The target is a protein containing a GIY-YIG catalytic domain, from the Parcubacteria group; the sequence shown may be only one domain of it. GIY-YIG domains are best known from enzymes that cut DNA.

Target sequence: MYYVYLLKSLIDGKYYVGHTDNLKQRLERHNKGFVVATRDRRPLVLLGEEYFNFRSEARFREYTLKNNTNERIKFYRKIDKNFIK

The site combines an apolar strand, L44 to L47, with loop residues L10, R42 and P43. A charged helix running from K24 to K32 lies on one side, and the chain's end, from I79 to N82, on another. The binder is a nanobody, which reaches its target mainly through three loops, CDR1, CDR2 and CDR3. Residues are numbered sequentially along each chain.

Starting binder: QVQLVETGGGLVQAGGSLRLSCAASGNIDGILLIGWFRQAPGKQRELVAAILGGGIEFYADSVKGRFTISRDNTKGSVYLQMNSLKPEDTAVYYCAAYKRLRRYLPRWYWGRGTQVTVSS

Structures and outcomes alike are computed, with a model judging each interface; nothing here is measured, and whether any design really binds is unknown. Each round applies its substitutions to the parent, the best design so far. A variant that ranks better becomes the new parent; otherwise the parent stays.

Q: The first round combines F58Y in CDR2 with W108R in CDR3. In the parent, F58 packs against the target's R42 and P43, and W108 against its L10. How does the pair fare?

A: It ranks far worse, and the parent stays. The model no longer settles on a clear placement for either new side chain. A likely factor is that R108 brings charge to apolar L10, though the two substitutions can't be separated.

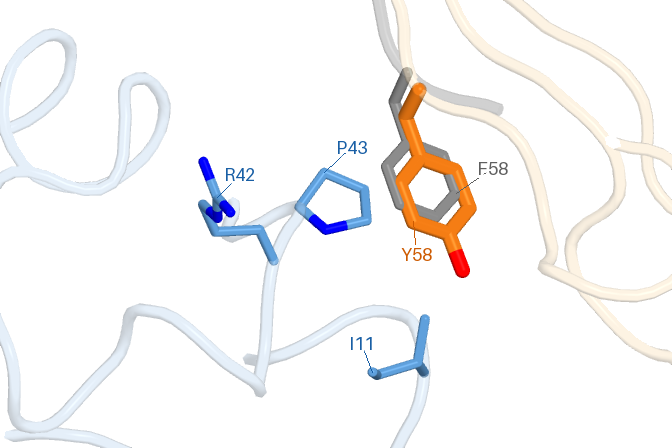
F58Y with the target's I11, R42 and P43; the old side chain is gray, the new one orange and the target blue. Throughout, dashed lines are the polar contacts of just the one model drawn; some don't hold up in repeat predictions, and the text doesn't count them.

Q: What follows from L33S in CDR1 with G54K in CDR2? L33 lies loosely near the target's L10 and V45, and G54 near its E28.

A: The modelled interaction gets far weaker, so the parent stands. Neither new residue has a reliable position. Serine is smaller and more polar than leucine, which probably suits L10 and V45 poorly. K54 could in principle attract E28, but no such contact can be read from the model.

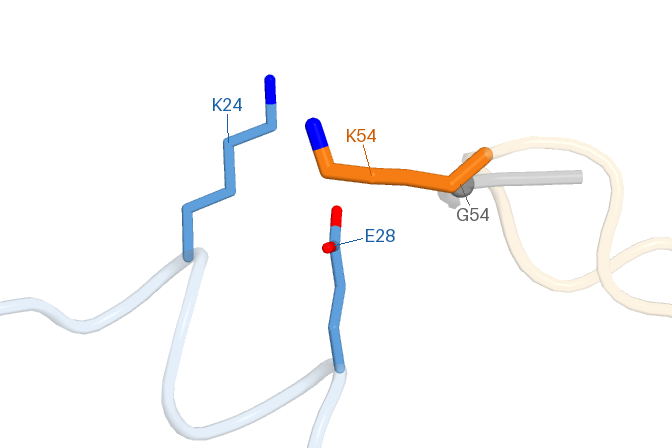
G54K near the target's K24 and E28, with the variant laid onto the earlier design's pose.

Q: Next come G53P in CDR2 and Y98A in CDR3. G53 only grazes the target's E28, while Y98 packs on V45 and hydrogen-bonds to the backbone of L46. What happens?

A: This variant is expected to reduce affinity greatly and is dropped. Its placement is uncertain at both positions. Alanine has neither the ring nor the hydroxyl of tyrosine, a plausible part of the loss, but G53P may contribute too.

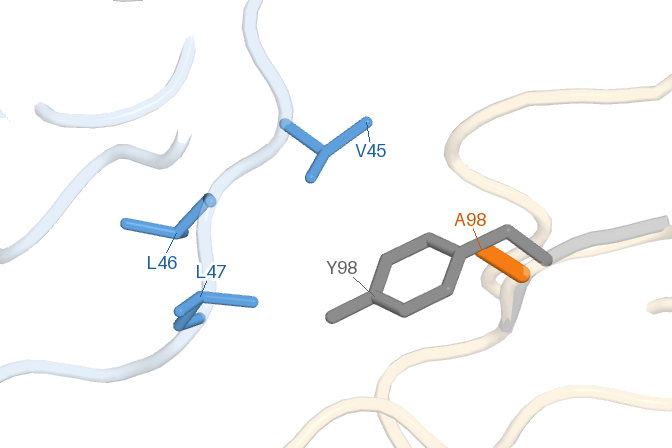
Y98A beside the target's V45, L46 and L47.

Q: Three CDR3 substitutions arrive together: R100L, R103I and W108R. The parent's R100 packs on the target's L46 and forms a salt bridge with E49, R103 packs on Y51, and W108 packs on L10. Does the trio help?

A: It ranks far worse, leaving the parent in place. L100 still packs on L46 and adds K24, but leucine has no charge to pair with E49. I103 finds no steady partner, and R108 comes only loosely near N82. The whole pose shifts: L33 and Y98 gain packing on L10, while CDR2 loses some of its contacts with P43, N31 and K32.

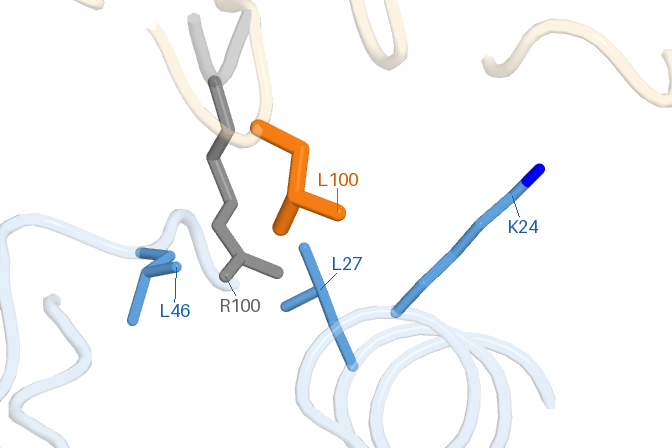
R100L near the target's K24, L27 and L46, with the old binder laid onto the new pose.

Q: How does the parent respond to Y98L and R103V, both in CDR3?

A: The predicted interaction weakens greatly, and the parent is kept. L98 still packs on the target's V45 but loses the hydrogen bond to the backbone of L46, which a leucine side chain cannot make. V103 gives up the packing on Y51 for a loose approach to E49. Nearby, R100 loses L46, while P106 gains L47.

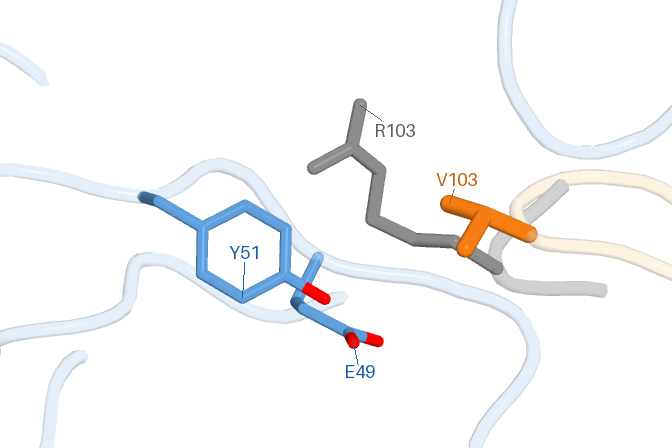
R103V near the target's E49 and Y51.

Q: R100L and W108R return, this time with R103V. Where does this version land?

A: Far below the parent, which remains. None of the three new side chains has a dependable placement. The parent's charge pairing with E49 and aromatic packing on L10 are both unavailable to the new residues, a reasonable but unisolated explanation.

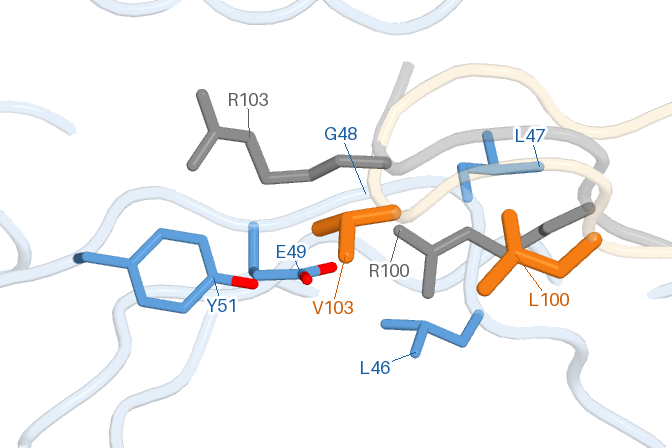
R100L and R103V near the target's L46, L47, G48, E49 and Y51, with the variant laid onto the earlier design's pose.

Q: In CDR2, what do G53V and F58M do together?

A: They rank far worse and are not carried forward. The model gives no trustworthy position for V53, near the target's E28, or for M58, near R42 and P43. With no readable contacts, the cause stays open.

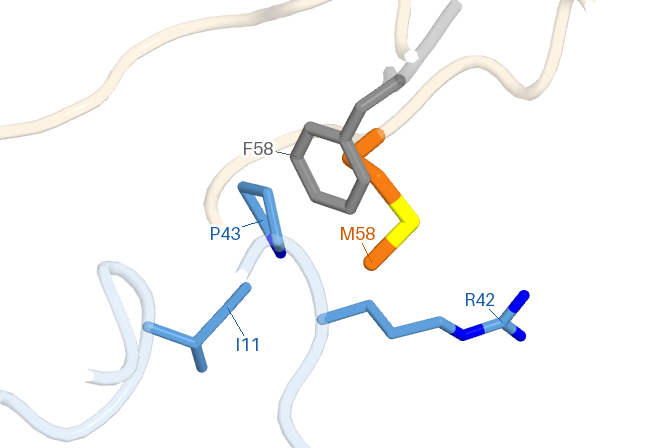
F58M near the target's I11, R42 and P43.

Q: Y104G and P106F now change CDR3. Y104 packs on the target's K78 and I79 and hydrogen-bonds to the backbone of E49; P106 sits loosely by I79. Is the exchange worthwhile?

A: The pair ranks better and becomes the new parent. G104 loses its steady contacts, and R100 loses packing on L46, yet F106 now packs on L46 and L47. A large aromatic ring suits that apolar strand, which may outweigh the losses, although the two substitutions were not tested apart.

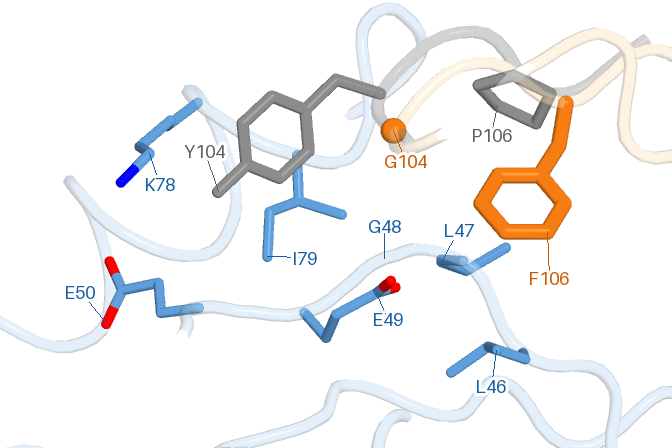
Y104G and P106F around the target's L46, L47, G48, E49, E50, K78 and I79.

Q: With that parent, what do L52S and G54D in CDR2 and R103T in CDR3 bring?

A: A far weaker modelled interaction, so they are discarded. S52 loses the packing on the target's N31 and P43, and T103 that on Y51. D54 forms a salt bridge with K32 but also sits near E28, which carries the same negative charge. That repulsion may offset the gain.

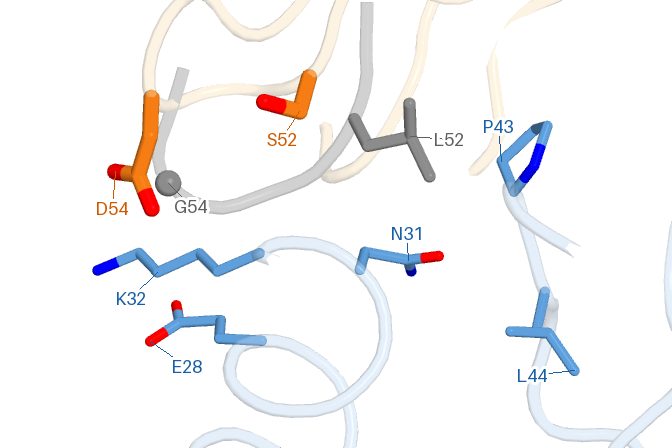
L52S and G54D near the target's E28, N31, K32, P43 and L44.

Q: Three neighbours in CDR2 change at once: L52V, G53Q and G54H. What is the result?

A: The trio ranks better and is carried forward as the parent. V52 makes looser contacts than L52 did. Q53, however, packs on the target's L27 and L46 and hydrogen-bonds to the backbone of L46, while H54 packs on K24. Glutamine's mix of carbon chain and polar end plausibly suits both roles. The pose also shifts, giving L32 and L33 new packing on V45, L10 and P43, but R100 loses its salt bridge with E49. No single substitution can claim the credit.

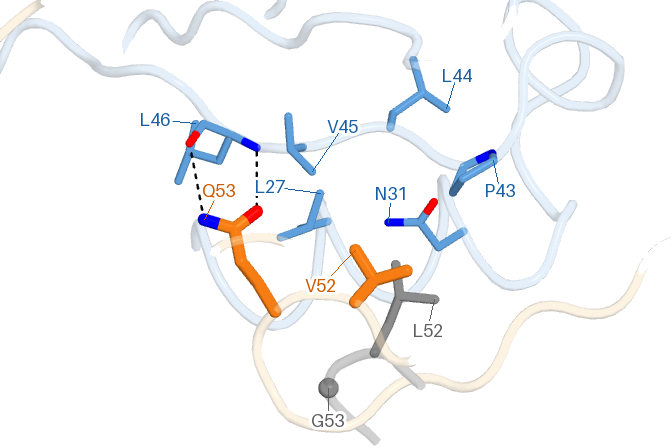
L52V and G53Q near the target's L27, N31, P43, L44, V45 and L46.

Q: In this parent, R100 hydrogen-bonds to the backbone of the target's L47, and W108 still packs on L10. What if CDR3 takes R100E and W108I?

A: The variant is expected to reduce affinity sharply, and the parent holds. Both new residues lack steady contacts, and Y98 loses its hydrogen bond to K8. Isoleucine is smaller than tryptophan and not aromatic, which may leave L10 poorly covered.

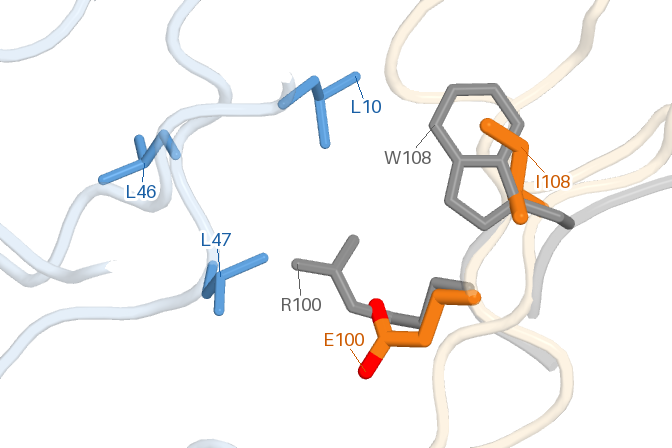
R100E and W108I near the target's L10, L46 and L47.

Q: The next round joins I56M in CDR2 with R100L and F106I in CDR3. How does it rank?

A: Far worse, so it goes no further. M56 swaps the target's E28 and N31 for K32. L100 packs on L46 but cannot make the arginine's hydrogen bond to L47. I106 packs on L46 and L47, yet loses D80 and a backbone hydrogen bond to N82. CDR1 also loses packing as the pose shifts, so the harm has several possible sources.

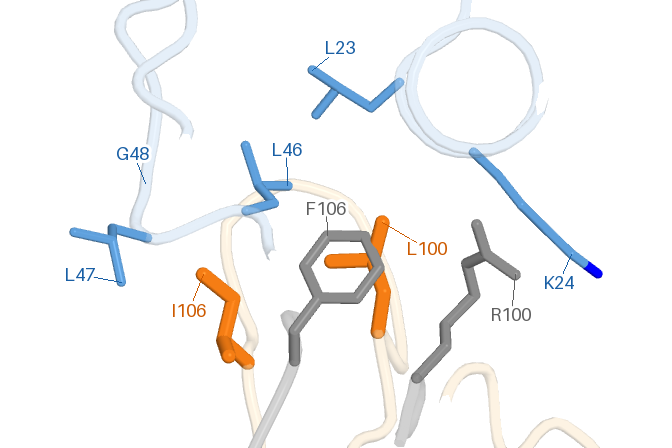
R100L and F106I near the target's L23, K24, L46, L47 and G48, with the old binder laid onto the new pose.

Q: What do F58M, G104F and F106S do in combination?

A: They rank far worse, and the parent stands. M58 keeps R42 and P43 and adds N31; F104 adds I79 and K81. S106 keeps its backbone hydrogen bond to the target's N82 but loses the packing on L47 and D80. Small, polar serine is a poor match for L47, a likely contributor.

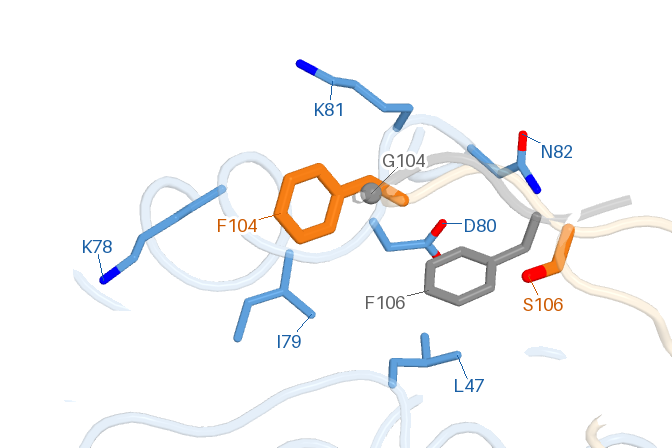
G104F and F106S near the target's L47, I79, D80, K81 and N82.

Q: Could L33Y, I56L and G104A improve the parent?

A: The modelled interaction becomes far weaker, and they are left behind. Y33 keeps the target's L10 but loses P43; L56 exchanges E28 for K32; A104 adds packing on I79 and K81 while keeping its backbone hydrogen bond to K81. These modest changes do not explain so large a drop.

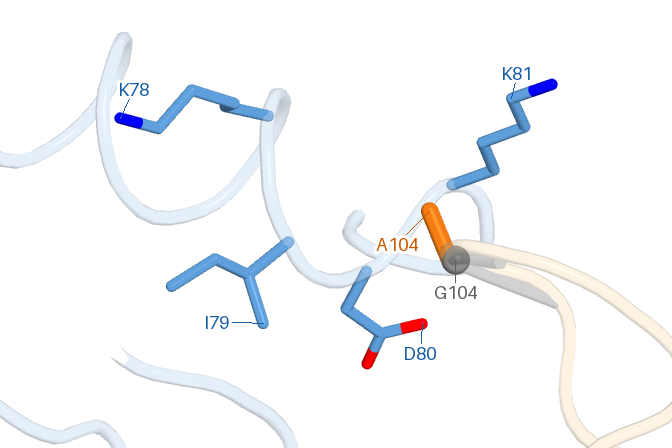
G104A near the target's K78, I79, D80 and K81.

Q: I56L appears again, now with G104P. What changes?

A: This pair ranks worse, though not drastically so, and the parent remains. L56 makes the same exchange of E28 for K32. P104 gains packing on the target's I79, D80 and K81 and keeps the backbone hydrogen bond to K81. The contacts do not account for the loss.

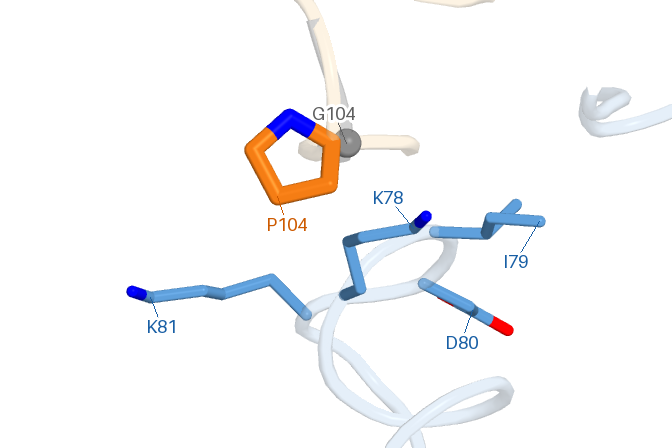
G104P near the target's K78, I79, D80 and K81.

Q: How does the parent take L32F in CDR1 with Y98R in CDR3?

A: Poorly: the pair ranks far worse and is rejected. F32 still packs on the target's V45. R98, by contrast, loses the packing on L10 and V45 and the hydrogen bond to K8, and now sits near that lysine with the same positive charge. Repulsion there is a plausible cause.

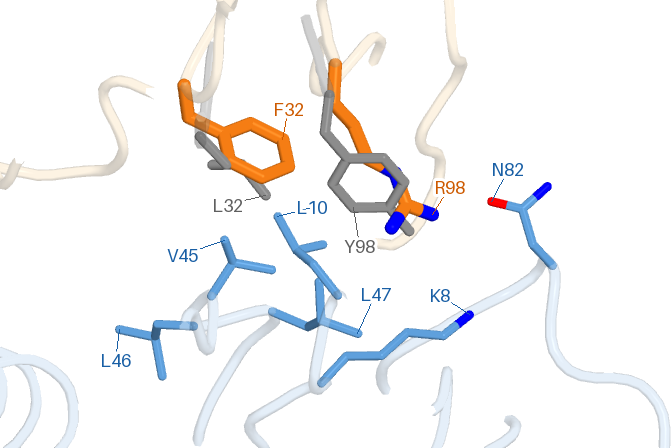
L32F and Y98R near the target's K8, L10, V45, L46, L47 and N82.

Q: Back in CDR2, what do Q53I and H54E do?

A: They are expected to reduce affinity greatly, so the parent keeps its place. I53 loses every steady contact, including the hydrogen bond to the target's L46. E54 leaves K24 and packs on E28, where two negative charges probably repel. The pose shifts, and Y98 loses K8 as well.

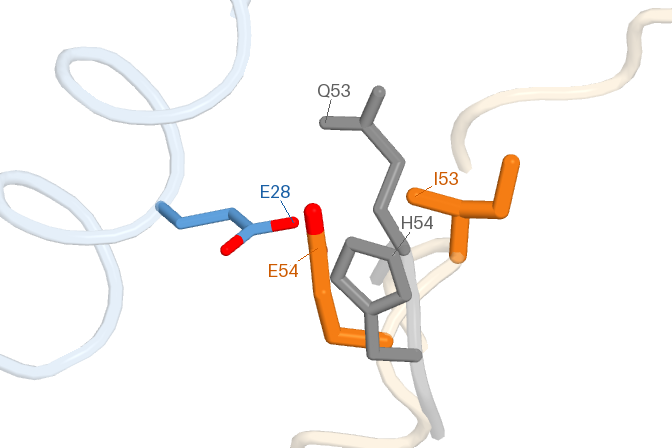
Q53I and H54E near the target's E28, with the old binder laid onto the new pose.

Q: F58M returns, paired with R103L in CDR3. Which way does the ranking move?

A: Hardly at all: the pair ranks about level with the parent, which is retained. M58 keeps the target's R42 and P43 and adds N31. R103 had only a loose approach to K81 in this parent, and L103 has the same, so there was little there to lose.

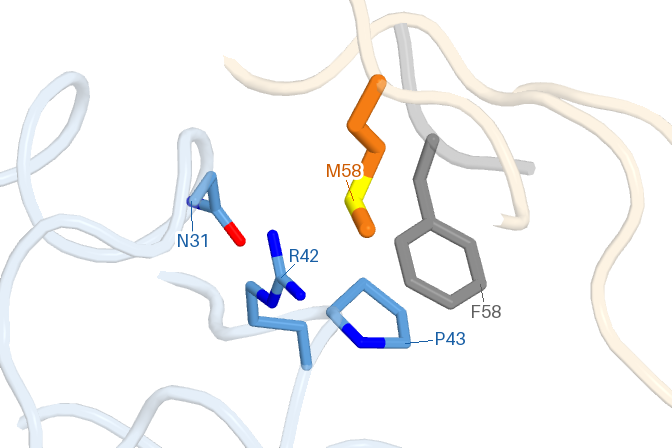
F58M near the target's N31, R42 and P43.

Q: Finally, Y98F, G104M and F106I change CDR3 together. What is the outcome?

A: They rank far worse, and the parent is unchanged. F98 keeps its packing on the target's L10 and V45 but, without a hydroxyl, loses the hydrogen bond to K8. M104 gains K78 and I79. I106 keeps L47 and the backbone bond to N82 but loses D80. The lost polar contact at 98 may matter, though the round does not isolate it.

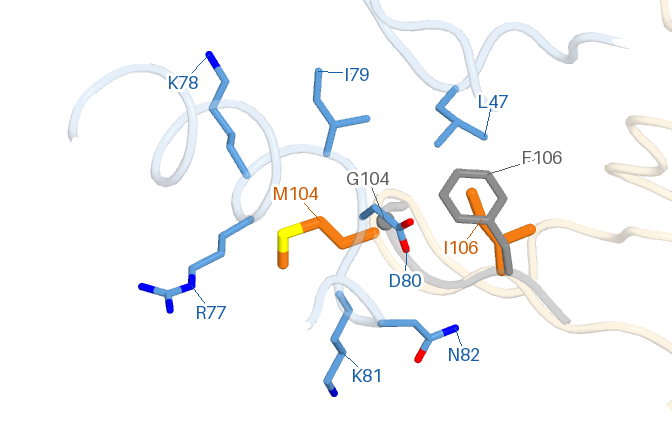
G104M and F106I near the target's L47, R77, K78, I79, D80, K81 and N82.

The best design overall therefore carries L52V, G53Q, G54H, Y104G and P106F. It ranks far better than the start, with a confident predicted interface.

Final binder: QVQLVETGGGLVQAGGSLRLSCAASGNIDGILLIGWFRQAPGKQRELVAAIVQHGIEFYADSVKGRFTISRDNTKGSVYLQMNSLKPEDTAVYYCAAYKRLRRGLFRWYWGRGTQVTVSS

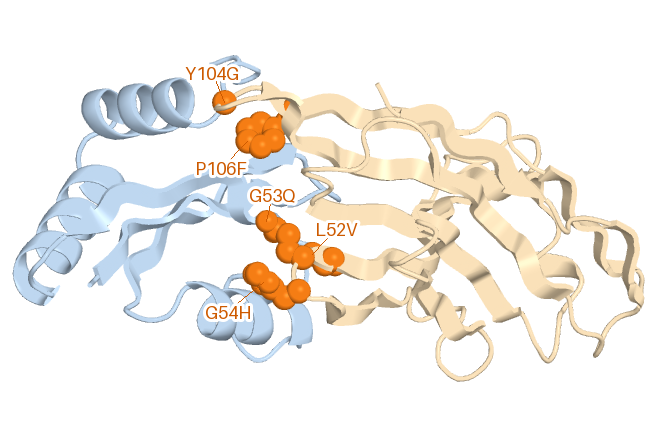
The whole final complex, with the target pale blue, the binder pale orange and the side chains that differ from the start shown as orange spheres.

Q: What, then, does this target want from a binder?

A: The predictions favor an apolar, largely aromatic centre with polar groups placed at its edges. At 98, they favor tyrosine, which packs on the target's L10 and V45 and hydrogen-bonds to K8; A, L, R and F all rank far worse, though always in company. F106 suits L47, and S or I there appear only in losing combinations. W108 covers L10, and neither R nor I replaces it successfully. L32 and L33 add apolar packing in CDR1.

R100 seems worth keeping for its hydrogen bond to the backbone of L47, since variants with L or E rank far worse. In CDR2, Q53 and H54 came in together with V52, so their separate value is unknown; P, V and I at 53, and K, D and E at 54, all sit in losing variants. Acidic residues near E28 look especially unwise. I56 is best left alone, as L and M bring no gain.

Position 58 is more forgiving: M ranks level with F when paired with R103L. Glycine at 104 is favored over F, A, P and M, although the contacts do not show why. That is a useful caution: added contacts alone do not guarantee a better prediction.